# Nanobody substitutions against a Methanomicrobiales plasmid stabilization system protein

Target, a plasmid stabilization system protein from Methanomicrobiales: MKPFDIVIIPPAERDLARLDPPSAQRIQKALADLAHEENPYRFLKRLEGNHTPPFFSLRVGKYRAILKIHNERLIIIVIEVGPRRTVYRTF

Starting nanobody, numbered sequentially along the chain: QVQLQESGGGLVQAGDSLRLSCTTSGSTFSKYAMGWFRQAPGEEREFGASILPAGTTLYADSVKGRFTISRDNAKNTVYLQMNSLKAEDTAVYYCAARRGYLLVYDNRVDYWGQGTQVTVSS

Backbone model:
């Protein structure tokens, strides 16, 4: 199985840029590791909602990356603190 | 078509500093994740550092704190400032570019430079 690609959309890149460098580095390493997993879904929590495709989260310390999966790409939409409930709209 | 050209390699002593540059000849440099990989003799090419279009950086543990990656989008150039060099840093250093994606693994690179040798003597 080919590893997944990771796409960081501009809002998510801005989220990373606002973080302290150690946190941004830790998150990027976790995303890179996820993309190389045989089954990335093992490390993801499916978020509630009727989104198509569904949204997932990856926890990295006190942060989580909100993403969707499409055509074997992990599309990182937002990076946020903890398990705060956020309304995720399809963009 | 993007072409990458490295410069700044050479022979230095342990503890010295060296700055590598990589200039692109293509358009749209500002949309590329840029990075540096290195390959020591008989070893596989390994990730060193990368920088996303907006400036977020990532470093391998072996170079973190000693190396600094930066970019100048106006000059279509990415830099690697290497401080406190060690013999273990001896390698061919390759500039790499990947459009719009996280750049960490060498099998995911869109364009490679030809490499520049860095040799650190004890």
């Amino acid at each position: 199985m080919k590893p997944f690609d990771i796409v960081i959309i501009p809002p998510a890149e801005r989220d990373l840029a606002r973080l302290d460098p150690p946190s941004a580095q830790r998150i990027q390493k976790a995303l890179a590791d996820l993309a190389h997993e045989e089954n990335p879904y093992r490390f993801l929590k499916r978020l509630e909602g009727n989104h198509t495709p569904p949204f997932f989260s990856l926890r990295v310390g006190k942060y989580r990356a909100i993403l969707k999966i499409h055509n074997e790409r992990l599309i990182i939409i937002v990076i946020e603190v903890g398990p705060r409930r956020t309304v995720y709209r399809t963009f | 078509q993007v072409q990458l050209q490295e410069s700044g390699g050479g022979l230095v002593q342990a503890g010295d500093s060296l700055r590598l540059s990589c200039t692109t000849s293509g358009s749209t440099f500002s949309k590329y994740a840029m990075g540096w990989f290195r390959q020591a003799p008989g070893e596989e090419r390994e990730f060193g550092a990368s920088i996303l279009p907006a400036g977020t950086t990532l470093y391998a543990d072996s170079v973190k704190g000693r190396f600094t990656i930066s970019r100048d989008n106006a000059k279509n150039t990415v830099y690697l400032q290497m401080n406190s060099l060690k013999a273990e840093d001896t390698a061919v250093y390759y500039c790499a570019a990947r459009r719009g994606y996280l750049l960490v693994y060498d099998n995911r690179v869109d364009y490679w430079g030809q490499g520049t040798q860095v040799t650190v003597s004890s």

Every structure and outcome here is a computed prediction, not a measurement.

## T56N/L58Y

T56N/L58Y ranks lower than the starting design, our initial template. In the binder's CDR2, Thr56 only grazes the target, while Leu58 rests against target Gln25 and Gln28. The mutant cannot be placed reliably, so the contacts don't reveal which substitution is responsible.

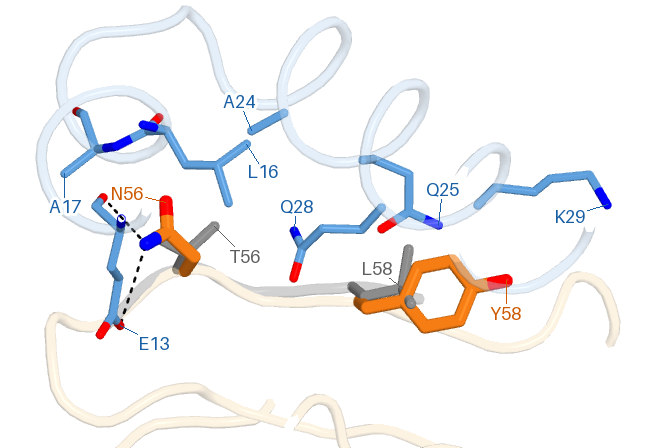
T56N/L58Y near target Glu13, Leu16, Gln25 and Gln28, with old side chains gray, new ones orange and target residues blue. Only one of the repeated predictions is pictured each time, with dashes for its possible hydrogen bonds; the text goes by what most predictions agree on, which may be fewer bonds.

## Y59K/Y101I

Y59K/Y101I scores far below the template. Binder Tyr59 has a backbone hydrogen bond to target Gln25, and CDR3's Tyr101 lies against target Ile6 and Val7 while hydrogen bonding to Arg73. Isoleucine cannot make that side-chain bond, though the mutant's uncertain pose leaves the cause open.

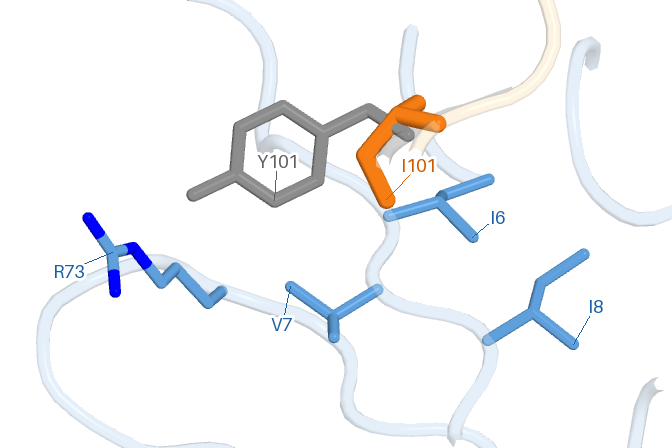
Y101I overlaid on the template's pose, near target Ile6, Val7 and Arg73.

## A54S/T56L

A54S/T56L ranks about level with the template, which stays. Leu56 gains contact with target Leu16 and Gln28, but Ser54 lacks alanine's backbone hydrogen bond to target Glu13. Binder Tyr105 and Arg108 also lose bonds to the target backbone, so gains and losses may cancel.

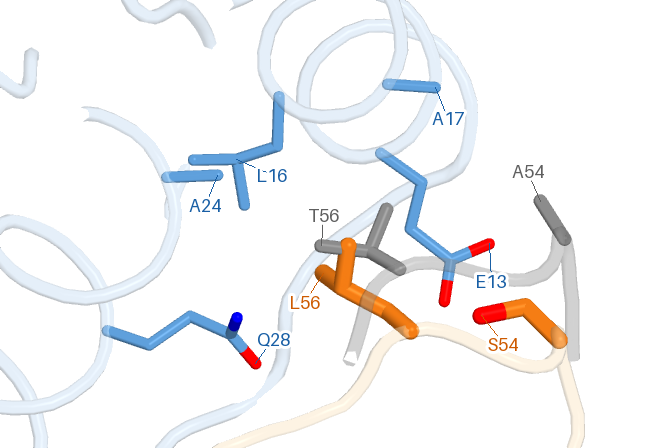
A54S/T56L beside target Glu13, Leu16 and Gln28.

## P53S/Y101W

P53S/Y101W underperforms in silico. Serine loosens CDR2 where Pro53 touches target Glu13, and tryptophan trades Tyr101's hydroxyl for extra bulk. Either could matter, but there is no dependable pose to check.

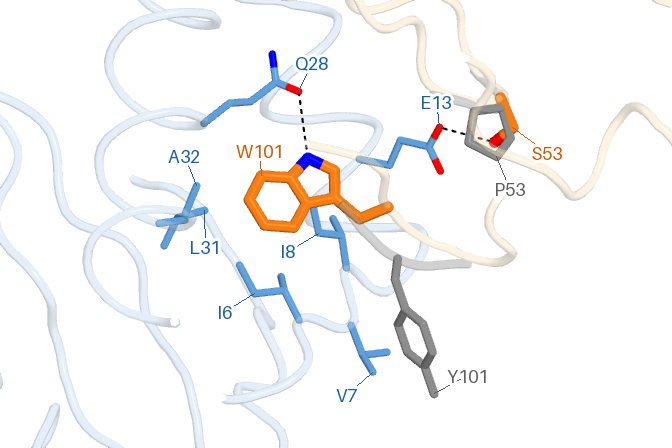
P53S/Y101W with target Ile6, Val7, Ile8 and Glu13.

## G100A/R108L

By the model, G100A/R108L is less likely to bind. In CDR3, Gly100 merely brushes the target, whereas Arg108 forms a salt bridge with target Asp5 and a hydrogen bond to Pro3's backbone. Leucine can make neither, a plausible cause, although the mutant's placement is unresolved.

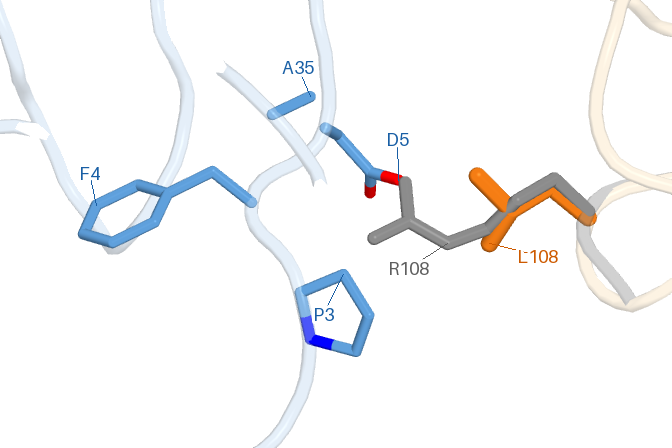
R108L overlaid on the template's pose, near target Pro3 and Asp5.

## G55F/Y101H

G55F/Y101H scores about the same and is not kept. Gly55 hardly touches target Glu13, and Phe55 finds no steady partner. His101 retains contact with target Val7 and hydrogen bonds to Asp5 in place of Arg73, apparently an even trade.

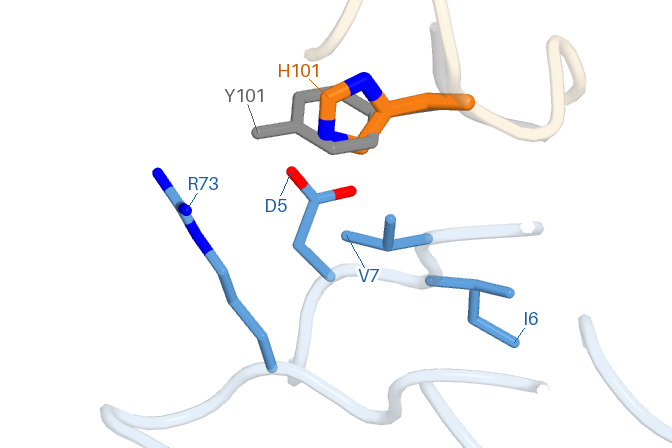
Y101H among target Asp5, Ile6, Val7 and Arg73.

## T56N/L102V

T56N/L102V outperforms the template in silico and replaces it. Asn56 reaches target Leu16 and hydrogen bonds to the backbone of Glu13 and Ala17, a job that suits an amide. CDR3's smaller Val102 keeps target Ile6 and Ala32, exchanging Ile8 and Gln28 for Leu31. T56N also appears in a lower-ranking mutant, so its value may depend on context.

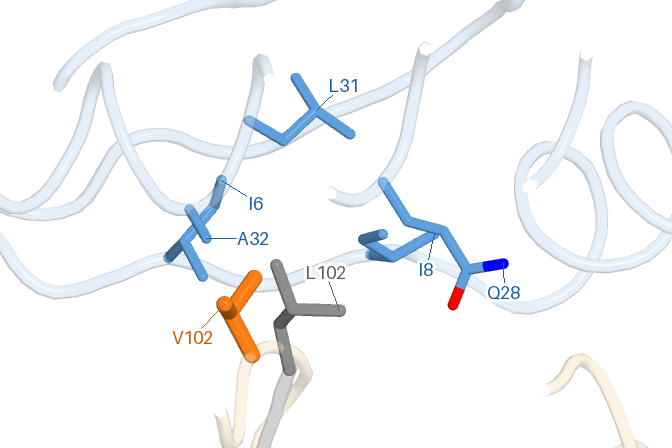
L102V with target Ile6, Ile8, Gln28, Leu31 and Ala32.

## N56L/Y105N

N56L/Y105N ranks far lower, with no trustworthy pose. Leucine removes Asn56's amide, while asparagine removes the CDR3 ring that contacts target Ala32 and His36 and hydrogen bonds to Asp33. Leu56 is tolerated alongside A54S, so it cannot simply take the blame.

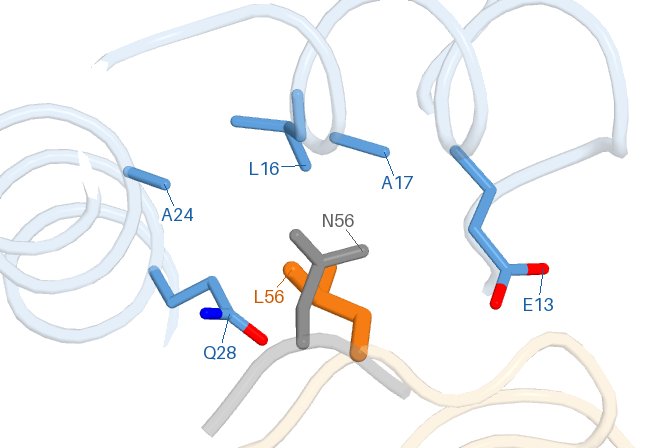
N56L near target Glu13, Leu16 and Ala17.

## T57E/G100A

T57E/G100A falls far below the template. Binder Thr57 bonds to target Gln28 through its backbone, which glutamate could also do, and Gly100 only skims target Ile6. The model cannot settle on a pose, and these contacts don't explain the drop.

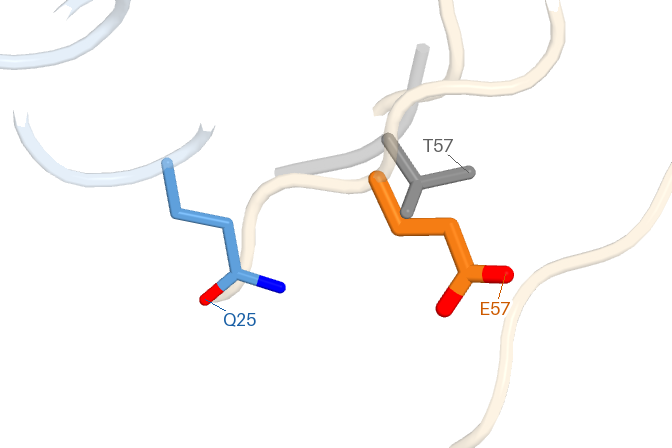
T57E beside target Gln25.

## L58S/R108F

L58S/R108F is much less likely to bind, by the model, and its pose is uncertain. Serine shrinks the side chain against target Gln25. Phenylalanine gives up Arg108's salt bridge to target Asp5 and its bonds to the Phe4 and Ala35 backbone, again suggesting that the charge matters.

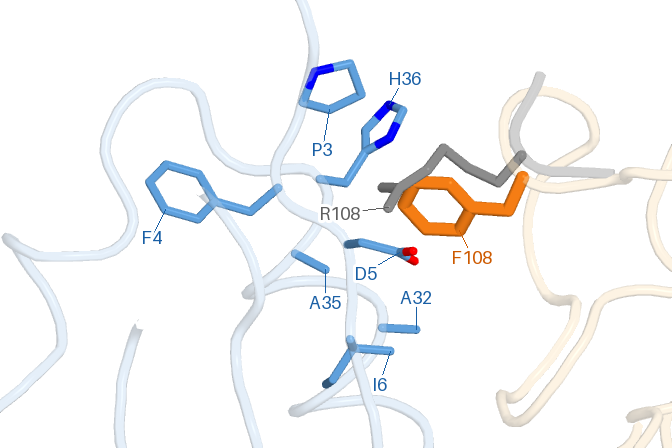
R108F overlaid on the template's pose, near target Phe4, Asp5 and Ala35.

## A54G/Y105L

A54G/Y105L scores above the template and takes its place. The pose shifts: Gly54 keeps its backbone hydrogen bond to target Glu13, and the backbones of binder Gly55 and Asn56 join in. Dropping the methyl may help the loop close around that carboxylate. Leu105 keeps target Ala32 but loses Asp33 and His36, while binder Leu52 gains target Ile8. Neither substitution is tested alone.

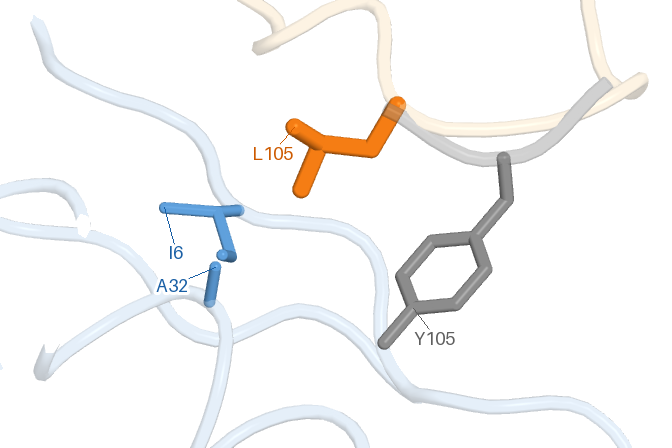
Y105L near target Ile6 and Ala32, with the old binder overlaid on the new pose.

## N56K/V102I

N56K/V102I badly underperforms in silico and cannot be positioned with confidence. Asn56 fits against target Glu13 and Leu16, hydrogen bonding to Glu13, and Val102 now touches target Asp5. Lysine's charge complements glutamate, but its length, or isoleucine's added bulk, may spoil the fit.

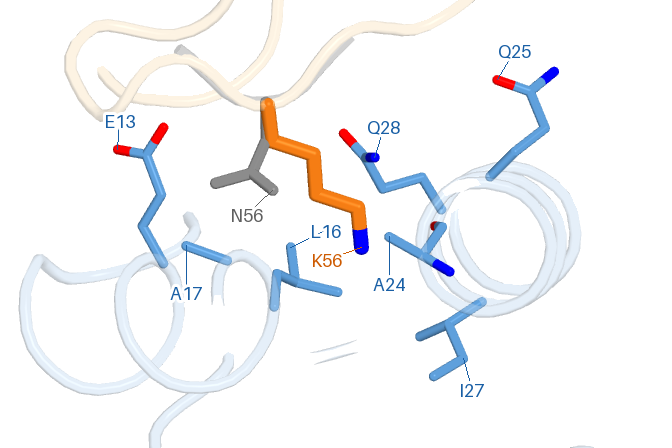
N56K overlaid on the template's pose, near target Glu13, Leu16 and Gln28.

## A33S/L58Y

A33S/L58Y ranks higher and becomes the template. CDR1 position 33 has no steady target contact before or after. Tyr58 spans target Gln25, Gln28 and Lys29, where leucine reaches only the latter pair, and binder Asn56 gains a bond to Gln28 while losing one to Glu13's backbone. The broad ring probably covers this helix better in the shifted pose, which could explain why L58Y fares differently here than at the start. Ser33 may also contribute indirectly.

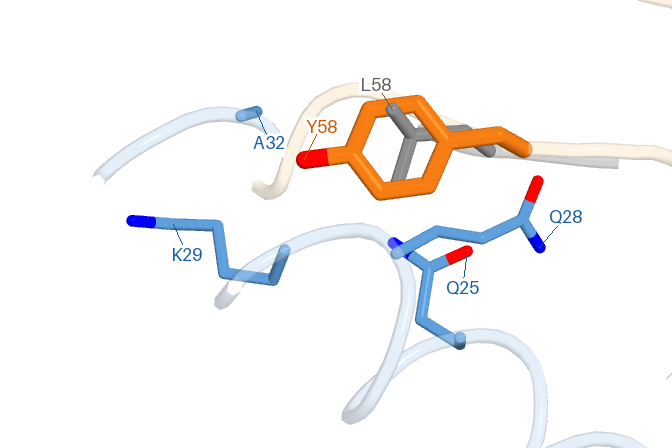
L58Y against target Gln25, Gln28 and Lys29.

## Y58L/L103I

Y58L/L103I scores below the template. Leu58 holds only target Gln28, and Asn56 loses its bond to that residue. In CDR3, Ile103 preserves leucine's backbone pairing with target Ile6 and contact with Ile6 and Ile8, and adds Gln28. That makes the missing tyrosine the likelier cause.

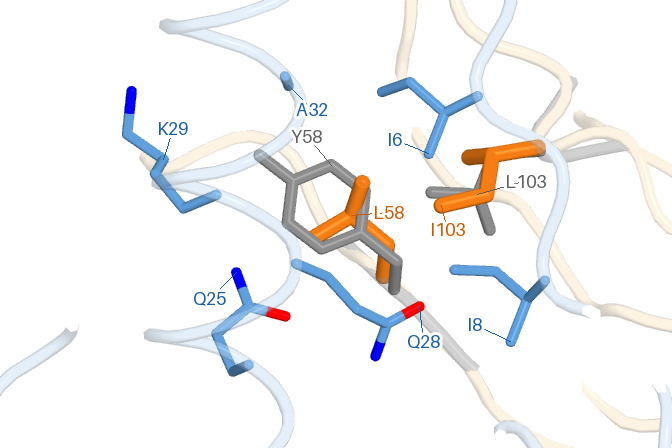
Y58L/L103I with target Ile6, Ile8, Gln25, Gln28 and Lys29.

## L52E/Y101F

With L52E/Y101F, the ranking drops sharply. Binder Leu52 sits against target Ile8 and Glu13, where glutamate would meet a hydrophobic group and a like charge. Tyr101 now pairs with target Ile8's backbone and touches Pro10 and Glu13, which phenylalanine could plausibly retain. L52E is the stronger suspect, though no reliable pose confirms it.

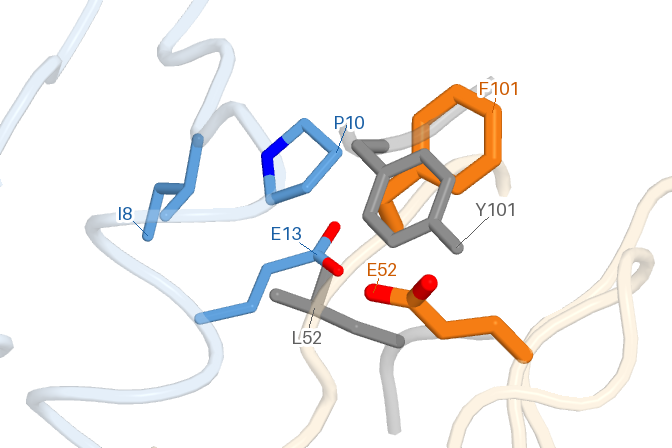
L52E/Y101F near target Ile8, Pro10 and Glu13.

## L52V/L105Q

L52V/L105Q scores far lower, and its docking is ambiguous. Valine may be too short to reach target Ile8 and Glu13 as Leu52 does. Leu105 only lightly touches target Ile6 and Ala32, but glutamine adds polarity beside those nonpolar residues, so either could hurt.

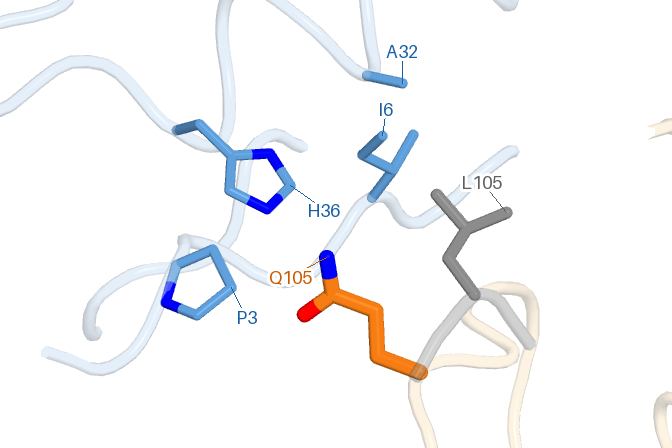
L105Q overlaid on the template's pose, near target Ile6 and Ala32.

## Y58G/R108H

The model finds Y58G/R108H far less likely to bind and offers no firm pose. Glycine strips the ring from the target helix. Histidine, shorter and mostly neutral, is unlikely to reproduce Arg108's contacts with target Lys2 and Pro3 or its salt bridge to Asp5.

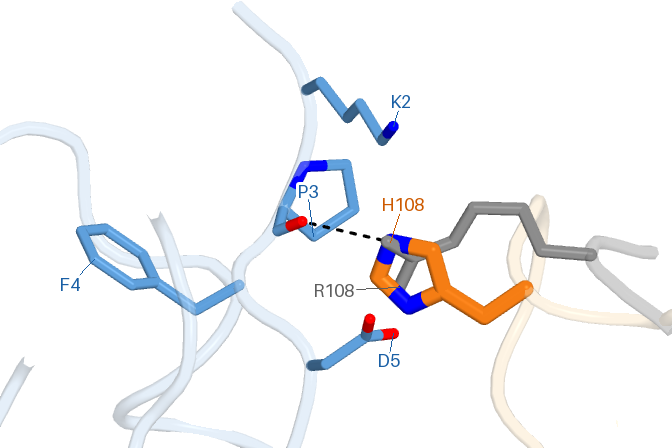
R108H near target Lys2, Pro3, Phe4 and Asp5.

## Y58L/Y59T

Y58L/Y59T ranks far below the template. The pose shifts, leaving Leu58 just grazing target Gln25, Gln28 and Lys29. Thr59 lacks tyrosine's backbone bond to Gln25, and the binder's framework Lys64 loses Gln25 too. Removing both rings seems to loosen the hold on this helix.

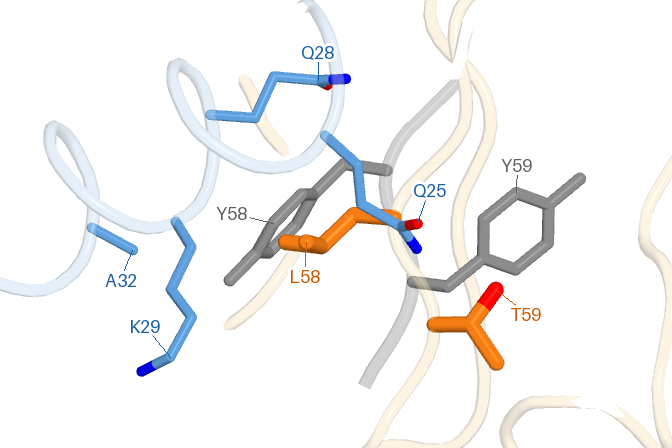
Y58L/Y59T beside target Gln25, Gln28 and Lys29.

## The final design and the target's preferences

The best design overall carries A33S/A54G/T56N/L58Y/L102V/Y105L. It ranks far above the start, with a confidently predicted interface.

Final sequence: QVQLQESGGGLVQAGDSLRLSCTTSGSTFSKYSMGWFRQAPGEEREFGASILPGGNTYYADSVKGRFTISRDNAKNTVYLQMNSLKAEDTAVYYCAARRGYVLVLDNRVDYWGQGTQVTVSS

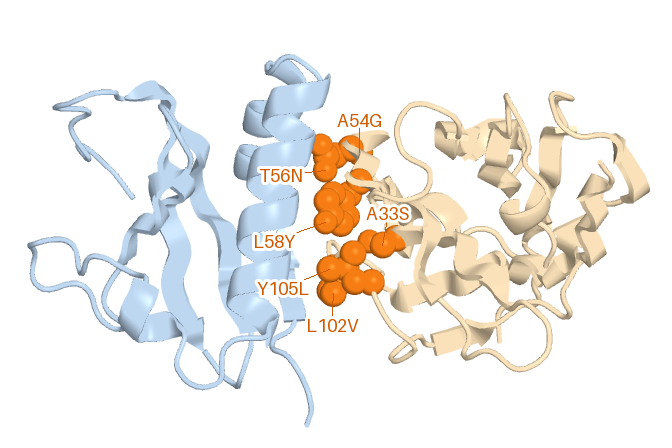
The final complex, target pale blue and binder pale orange, with side chains that differ from the start as orange spheres.

The predictions favor a CDR3 that pairs with the target's strand, binder Tyr101 with Ile8 and Leu103 with Ile6, the leucine also supplying hydrophobic contact. Binder Arg98 and Arg108 provide positive charge for target Asp5. Small Val102 and nonpolar Leu105 accompany this arrangement.

In CDR2, they favor Gly54, Gly55 and Asn56 presenting their backbone to target Glu13, with the asparagine also bonding to Gln28. Hydrophobic Leu52 sits against target Ile8. A broad aromatic at binder position 58 covers the target's Gln25, Gln28 and Lys29, flanked by backbone bonds from Thr57 and Tyr59.

In this pose, the predictions argue against replacing Arg108, shrinking Tyr58, making position 52 shorter or acidic, or putting lysine at 56. All substitutions are tested in pairs, so these single-position preferences remain inferences.